The target is a predicted nucleotidyltransferase from Eubacteriales, or possibly one domain of it: MVQTNAVKENINKLINDLQKKNIRVSYIVLYGSHAKGRAGKDSDIDIAVISPDFGQNPLNDSKVVYKSIFNLDIEPNFDVKTFSLEEFEKNNHYFVKEIKRTGKKIYPSV

The starting binder is a 114-residue nanobody: QVQLVESGGGLVQAGGSLRLSCAASGSVPSDVPVGWYRQAPGKQRELVAAIYNGDNTLYADSVKGRFTLSRDNAKNTVYLQMNSLKPEDTAVYYCNVQQGRNYWGQGTQVTVSS

The site has two parts. A helical stretch of the target presents Lys63, Tyr66, Lys67 and Phe70 to the binder's CDR2 and nearby residues. Beside it, polar loops carrying the target's Asp44, Asp73, Glu75 and Asn77 meet CDR3.

All structures and binding changes here are computed, with nothing measured. Each variant makes substitutions in the best binder so far, the baseline, and is compared with it. Numbering runs sequentially along each chain and follows no antibody scheme.

## Variant 1: Tyr52→Gly

Tyr52, in CDR2, rests against the target's Lys63, Tyr66 and Phe70. Swap in glycine and predicted binding ends up far weaker. No reliable bound structure emerges, probably because removing the ring strips away a broad contact with the helix.

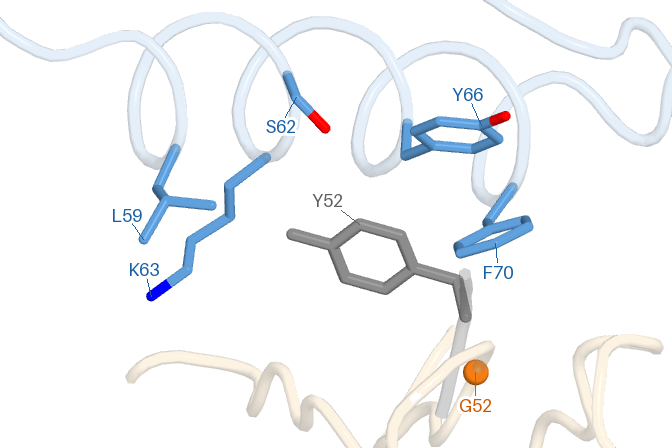
Tyr52→Gly overlaid on the baseline pose, with the old side chain gray, the new residue orange and target residues, including Tyr66 and Phe70, blue. Only one of the repeated predictions is pictured each time, with dashes for its possible hydrogen bonds; only those that persist from model to model count as bonds in the text.

## Variant 2: Arg101→Gly

Arg101, in CDR3, forms a salt bridge with the target's Glu75. My read on glycine here: probably a large loss in affinity. The binder's placement becomes uncertain. Glycine removes the charge and loosens the loop, and either could matter.

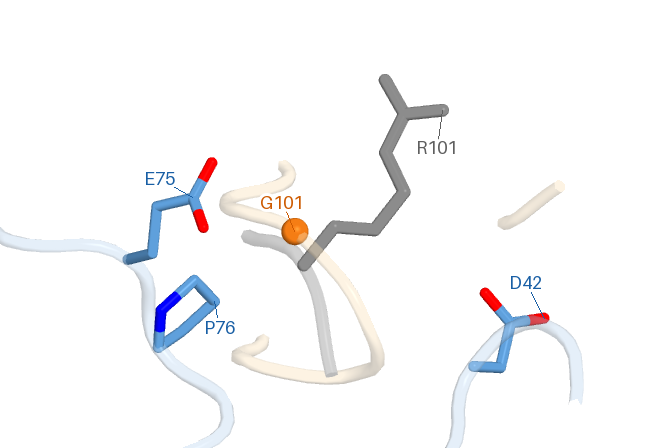
Arg101→Gly near the target's Asp42, Glu75 and Pro76.

## Variant 3: Gly100→Ser/Asn102→Tyr

In CDR3, Gly100's backbone hydrogen-bonds to the target's Asp44 and Asn77, while Asn102 bonds to Asp73 and Glu75. Introducing serine and tyrosine is predicted to lower binding sharply. There is no dependable complex to inspect, and either larger residue might disturb these bonds.

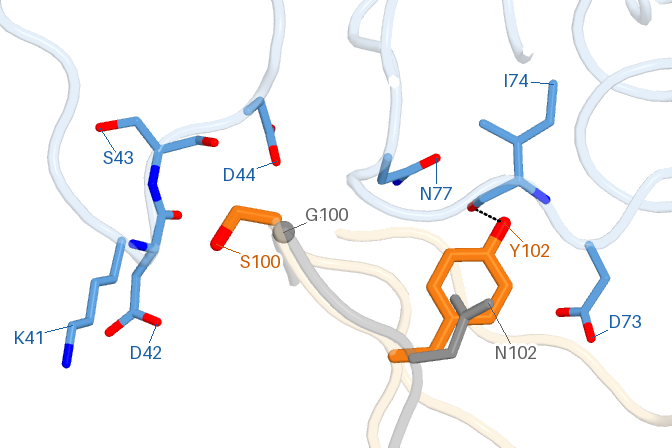
Gly100→Ser/Asn102→Tyr among the target's Asp44, Asp73 and Asn77.

## Variant 4: Gln98→Leu

Gln98, in CDR3, lies against the target's Phe70 and Asn77. With leucine, the modelled binder engages much less readily and finds no clear position. A greasy side chain might seem right beside Phe70, but this spot may need a polar tip.

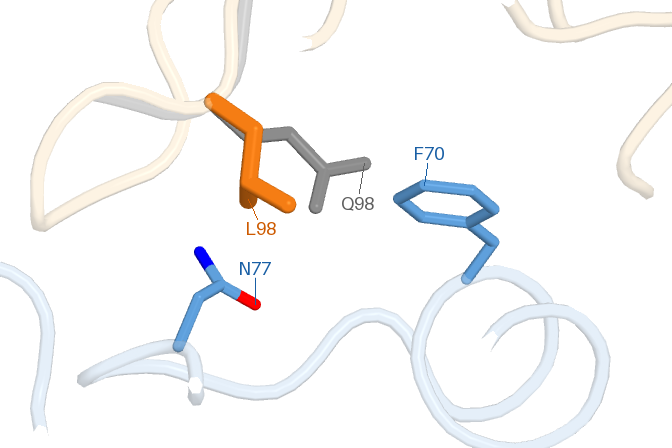
Gln98→Leu beside the target's Phe70 and Asn77.

## Variant 5: Tyr52→Trp

Tryptophan replaces the binder's ring against the target's Lys63, Tyr66 and Phe70. Its predicted influence on binding is about neutral, so the baseline stays.

Trp52 keeps Lys63 and Tyr66 and hydrogen-bonds to the target's Ser62, but leaves Phe70. The binder's Asn53 also loses Tyr66, and its Leu58 loses Phe70. Gains and losses appear to cancel.

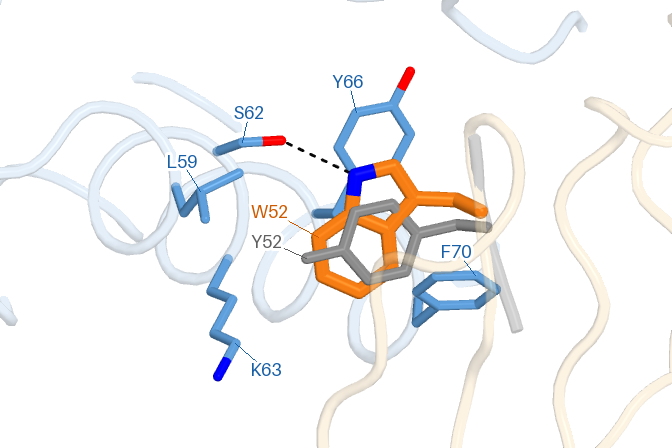
Tyr52→Trp by the target's Ser62, Lys63 and Tyr66.

## Variant 6: Pro33→Phe/Tyr52→Ile

Pro33, in CDR1, touches the target's Phe70, as does the binder's Tyr52. Phenylalanine and isoleucine likely make a much looser binder. No trustworthy arrangement results; crowding at 33 and loss of the flat ring at 52 are both plausible causes.

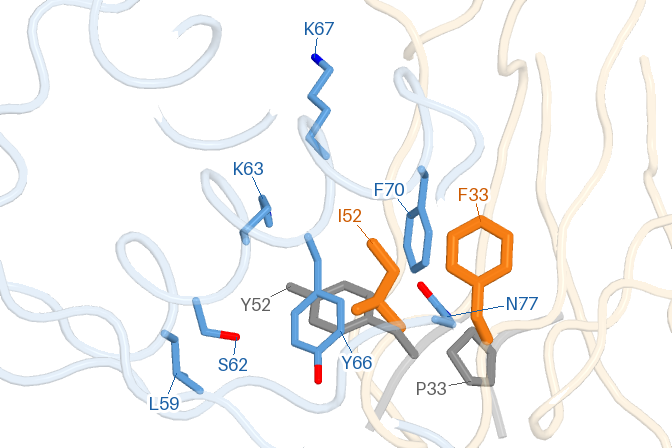
Pro33→Phe/Tyr52→Ile overlaid on the baseline pose near the target's Tyr66 and Phe70.

## Variant 7: Gln98→Thr

Gln98 reaches the target's Phe70 and Asn77. Swap in threonine and the binder comes out far weaker in the prediction, with its position unresolved. Threonine is polar but short and branched, suggesting that reach matters too.

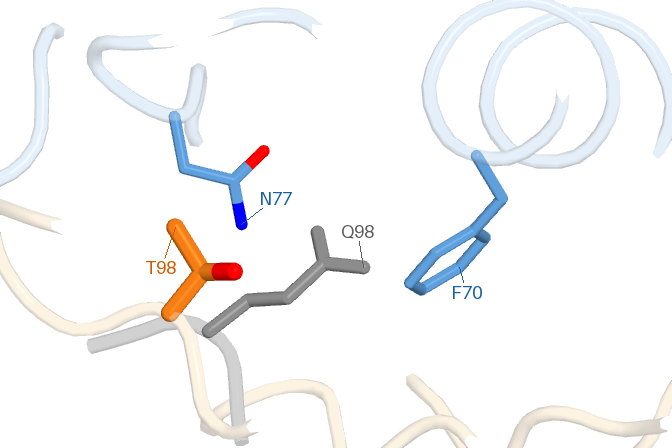
Gln98→Thr beside the target's Phe70 and Asn77.

## Variant 8: Ala50→Trp/Gln98→Phe

The binder's Ala50 and Gln98 both contact the target's Phe70. My read on making both aromatic: probably a steep drop in affinity. The complex is poorly defined. The rings may crowd Phe70, though neither can be blamed individually.

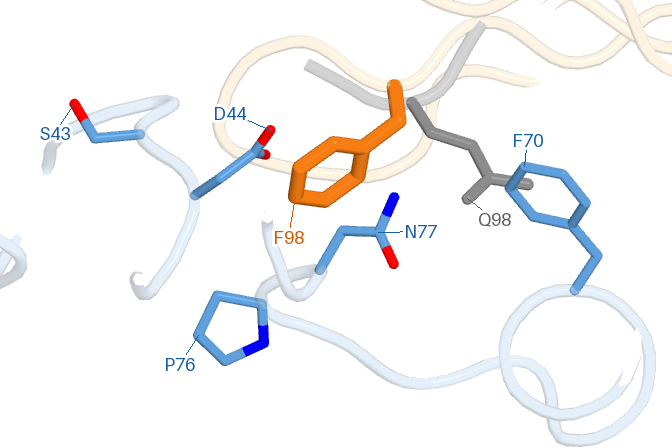
Gln98→Phe overlaid on the baseline pose near the target's Phe70 and Asn77.

## Variant 9: Tyr52→Thr/Gly100→Tyr

Tyr52 covers the target's helix, and Gly100 bonds to the target's Asp44 and Asn77. Introducing this pair is expected to reduce binding greatly. No convincing complex forms. Losing the ring at 52 is a suspect, as with glycine, but the effects cannot be separated.

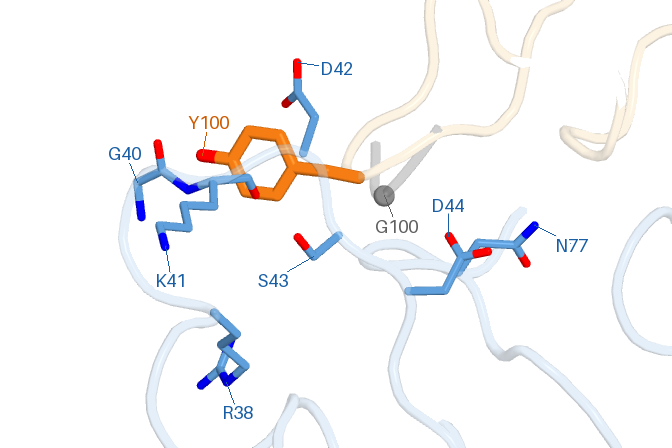
Gly100→Tyr overlaid on the baseline pose near the target's Asp42, Asp44 and Asn77.

## Variant 10: Asn102→Pro

Asn102 hydrogen-bonds to the target's Asp73 and, through its backbone, to Glu75. With proline, the binder is predicted to attach far less readily, and its placement is unclear. Proline lacks both a backbone NH and a polar side chain, so it probably cannot sustain that bonding.

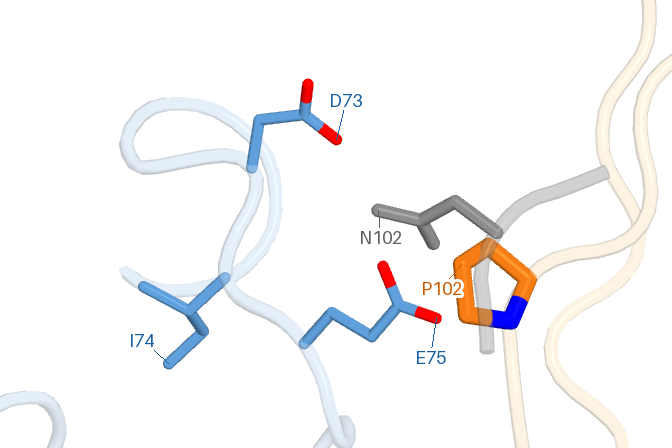
Asn102→Pro by the target's Asp73, Ile74 and Glu75.

## Variant 11: Tyr52→Phe/Arg101→Gly

Tyr52 lies on the target's helix, while Arg101 pairs with the target's Glu75. Together these substitutions strongly disfavor computed binding and leave no credible complex. Arg101→Gly did that alone, so we learn little about phenylalanine.

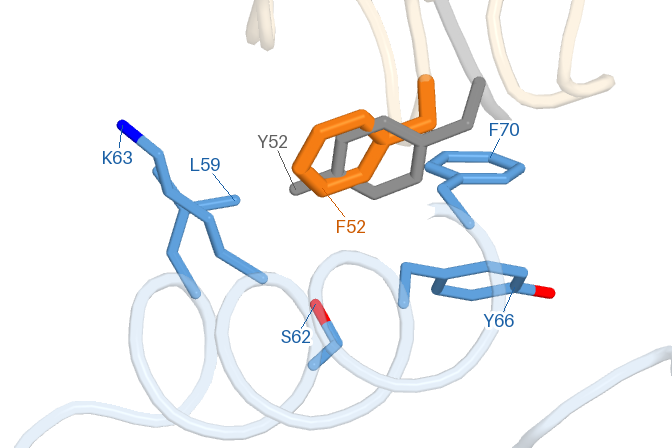
Tyr52→Phe near the target's Lys63, Tyr66 and Phe70.

## Variant 12: Arg101→His/Tyr103→Asn

Arg101 holds the salt bridge to the target's Glu75, and Tyr103 has no lasting target contact. This pair likely makes the binder much looser. Its position is indeterminate. Histidine, shorter and mostly uncharged, is probably a poor partner for Glu75, though Asn103 may contribute.

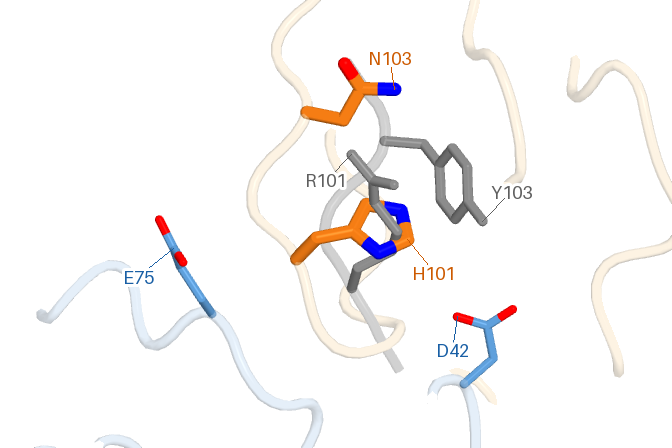
Arg101→His/Tyr103→Asn near the target's Asp42 and Glu75.

## Variant 13: Pro33→Asn/Tyr52→Phe

Pro33 meets the target's Phe70, and Tyr52 meets Lys63, Tyr66 and Phe70. Swap in asparagine and phenylalanine and the result is a stronger predicted binder. Both substitutions enter the baseline.

Asn33 only grazes the target's Tyr66 and Phe70, while Phe52 keeps the tyrosine's partners and adds Ser62. The binder's Asn56 now touches the target's Leu59, and the backbones of binder Thr57 and Tyr59 hydrogen-bond to the target's Lys63 and Lys67, respectively. The binder's Leu58 gives up Lys63 and Phe70. CDR2 seems to settle more favorably along the helix, but neither substitution can take sole credit.

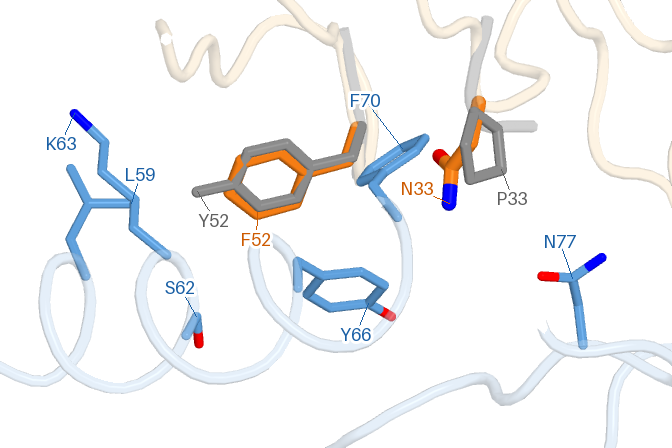
Pro33→Asn/Tyr52→Phe by the target's Ser62, Lys63, Tyr66 and Phe70.

## Variant 14: Gln98→Arg

Gln98 touches the target's Phe70 and Asn77 without hydrogen-bonding to them. My read on arginine: probably a gain in affinity. It is carried forward.

Arg98 keeps both contacts and adds hydrogen bonds to the target's Asn77 and the backbone of Ile69 and Phe70. Exposed carbonyls at a helix end suit a long, positively charged donor, which may explain why arginine helps where leucine and threonine hurt on the starting binder.

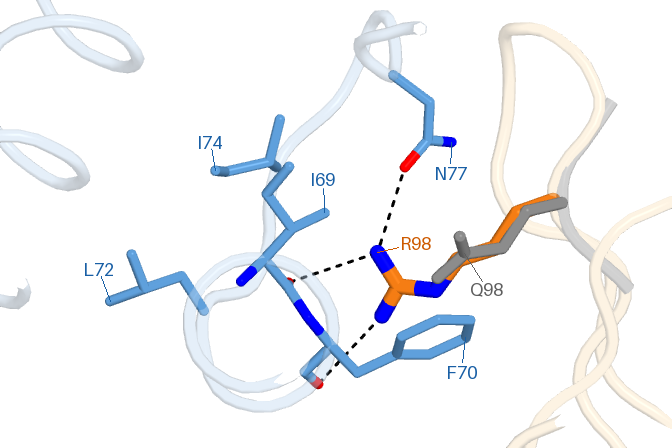
Gln98→Arg beside the target's Ile69, Phe70 and Asn77.

## Variant 15: Arg98→Lys/Gly100→Tyr

Arg98 bonds to the target's helix end and Asn77, and Gly100's backbone to Asp44 and Asn77. Introducing lysine and tyrosine should leave predicted binding about intact. Neither is kept.

Lys98 retains only the Phe70 contact. Tyr100 loses the Asp44 bond but keeps a backbone bond with Asn77 and spreads over the target's Asp42, Ser43, Ile45 and Pro76. The binder's Gln99 gains a backbone bond to Asn77, while its Lys64 nears the target's like-charged Lys67. New packing may offset the lost bonds.

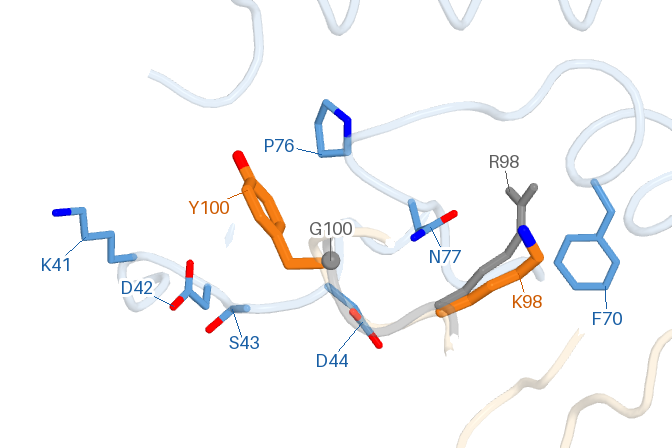
Arg98→Lys/Gly100→Tyr near the target's Asp42, Phe70, Pro76 and Asn77.

## Variant 16: Gly100→Tyr/Asn102→His

In this baseline, Gly100 bonds to the target's Asp44 and Asn77, and Asn102 to Ile74, Glu75 and Asn77. With tyrosine and histidine, the modelled binder engages less readily.

Tyr100 touches the target's Asp42 and Pro76, and His102 adds a bond to Asp73, but both lose Asn77. The binder's Arg98 trades its Asn77 and Phe70 bonds for Asp73 and Ile74, and its Lys64 again approaches the target's Lys67. Losing the network around Asn77 plausibly outweighs the additions.

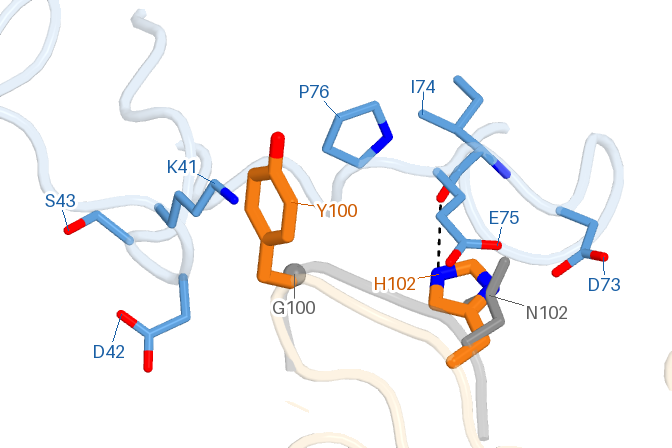
Gly100→Tyr/Asn102→His among the target's Asp42, Asp73, Glu75 and Pro76.

## Variant 17: Gly35→Asn/Phe52→Met

Gly35, in CDR1, just brushes the target's Phe70, while Phe52 spans Ser62, Lys63, Tyr66 and Phe70. This pair heavily disfavors binding in the prediction.

Asn35 makes no persistent contact, and Met52 keeps only Lys63 and Tyr66. The binder's Leu47, Leu58 and Arg98 lose interactions too, and new links from its Arg45 to the target's Asp73 and its Gly100 to Asp42 apparently cannot compensate. Flexible methionine may cover the helix poorly, although Asn35 could share the blame.

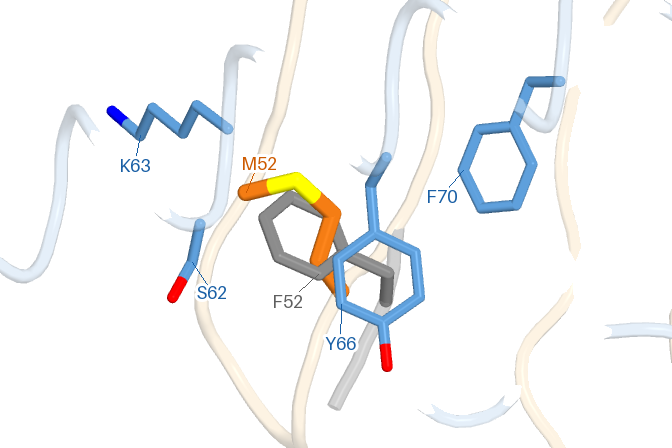
Phe52→Met by the target's Ser62, Lys63, Tyr66 and Phe70.

## Variant 18: Tyr59→Gln/Asn102→His

The binder's Tyr59 bonds through its backbone to the target's Lys67, and Asn102 bonds to Ile74, Glu75 and Asn77. Glutamine and histidine likely make the binder neither tighter nor looser, so the baseline stands.

Gln59 preserves the backbone bond, which needs no particular side chain. His102 keeps Ile74 and Glu75, resting against the latter. Some bonding to Asn77 disappears, including from the binder's Arg98, yet that loss appears tolerable here.

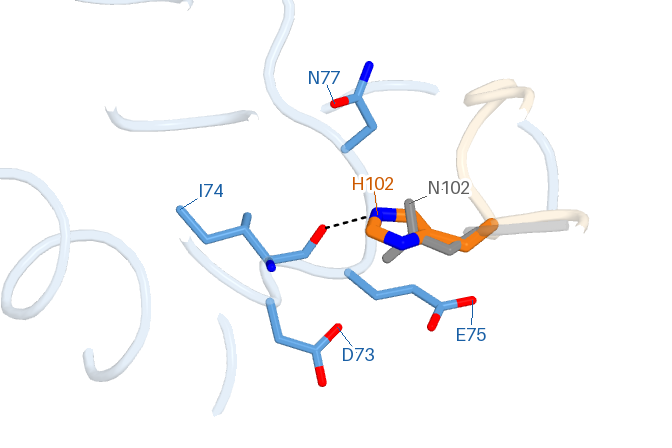
Asn102→His near the target's Ile74, Glu75 and Asn77.

## What this target wants

The best design is variant 14, carrying Pro33→Asn/Tyr52→Phe/Gln98→Arg: QVQLVESGGGLVQAGGSLRLSCAASGSVPSDVNVGWYRQAPGKQRELVAAIFNGDNTLYADSVKGRFTLSRDNAKNTVYLQMNSLKPEDTAVYYCNVRQGRNYWGQGTQVTVSS

It is predicted to bind far better than the starting nanobody, with moderate confidence in the modelled interface.

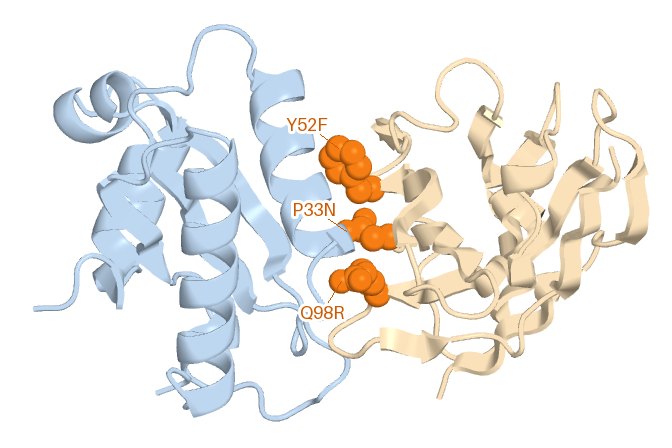
The final complex, with the target pale blue, the binder pale orange and the substituted side chains as orange spheres.

Along the target's helix, the predictions favor an aromatic ring at binder position 52, best seen as phenylalanine paired with Asn33. The binder's Tyr37, Leu47 and Ala50 gather around the target's Phe70, while its Asp61 and CDR2 backbone engage the helix's lysines.

In CDR3, they favor a long hydrogen-bond donor at 98, with arginine the best tried, and retaining Arg101 beside the target's Glu75. Positions 100 and 102 supply backbone bonds to the target's loops. Glycine and asparagine serve well there; tyrosine at 100 and histidine at 102 are each tolerated in one pairing but lower predicted binding together.

The predictions argue against losing the ring at 52, leucine or threonine at 98, glycine at 101 and proline at 102. More tentatively, since these came only in pairs, they discourage new bulky rings around the target's Phe70.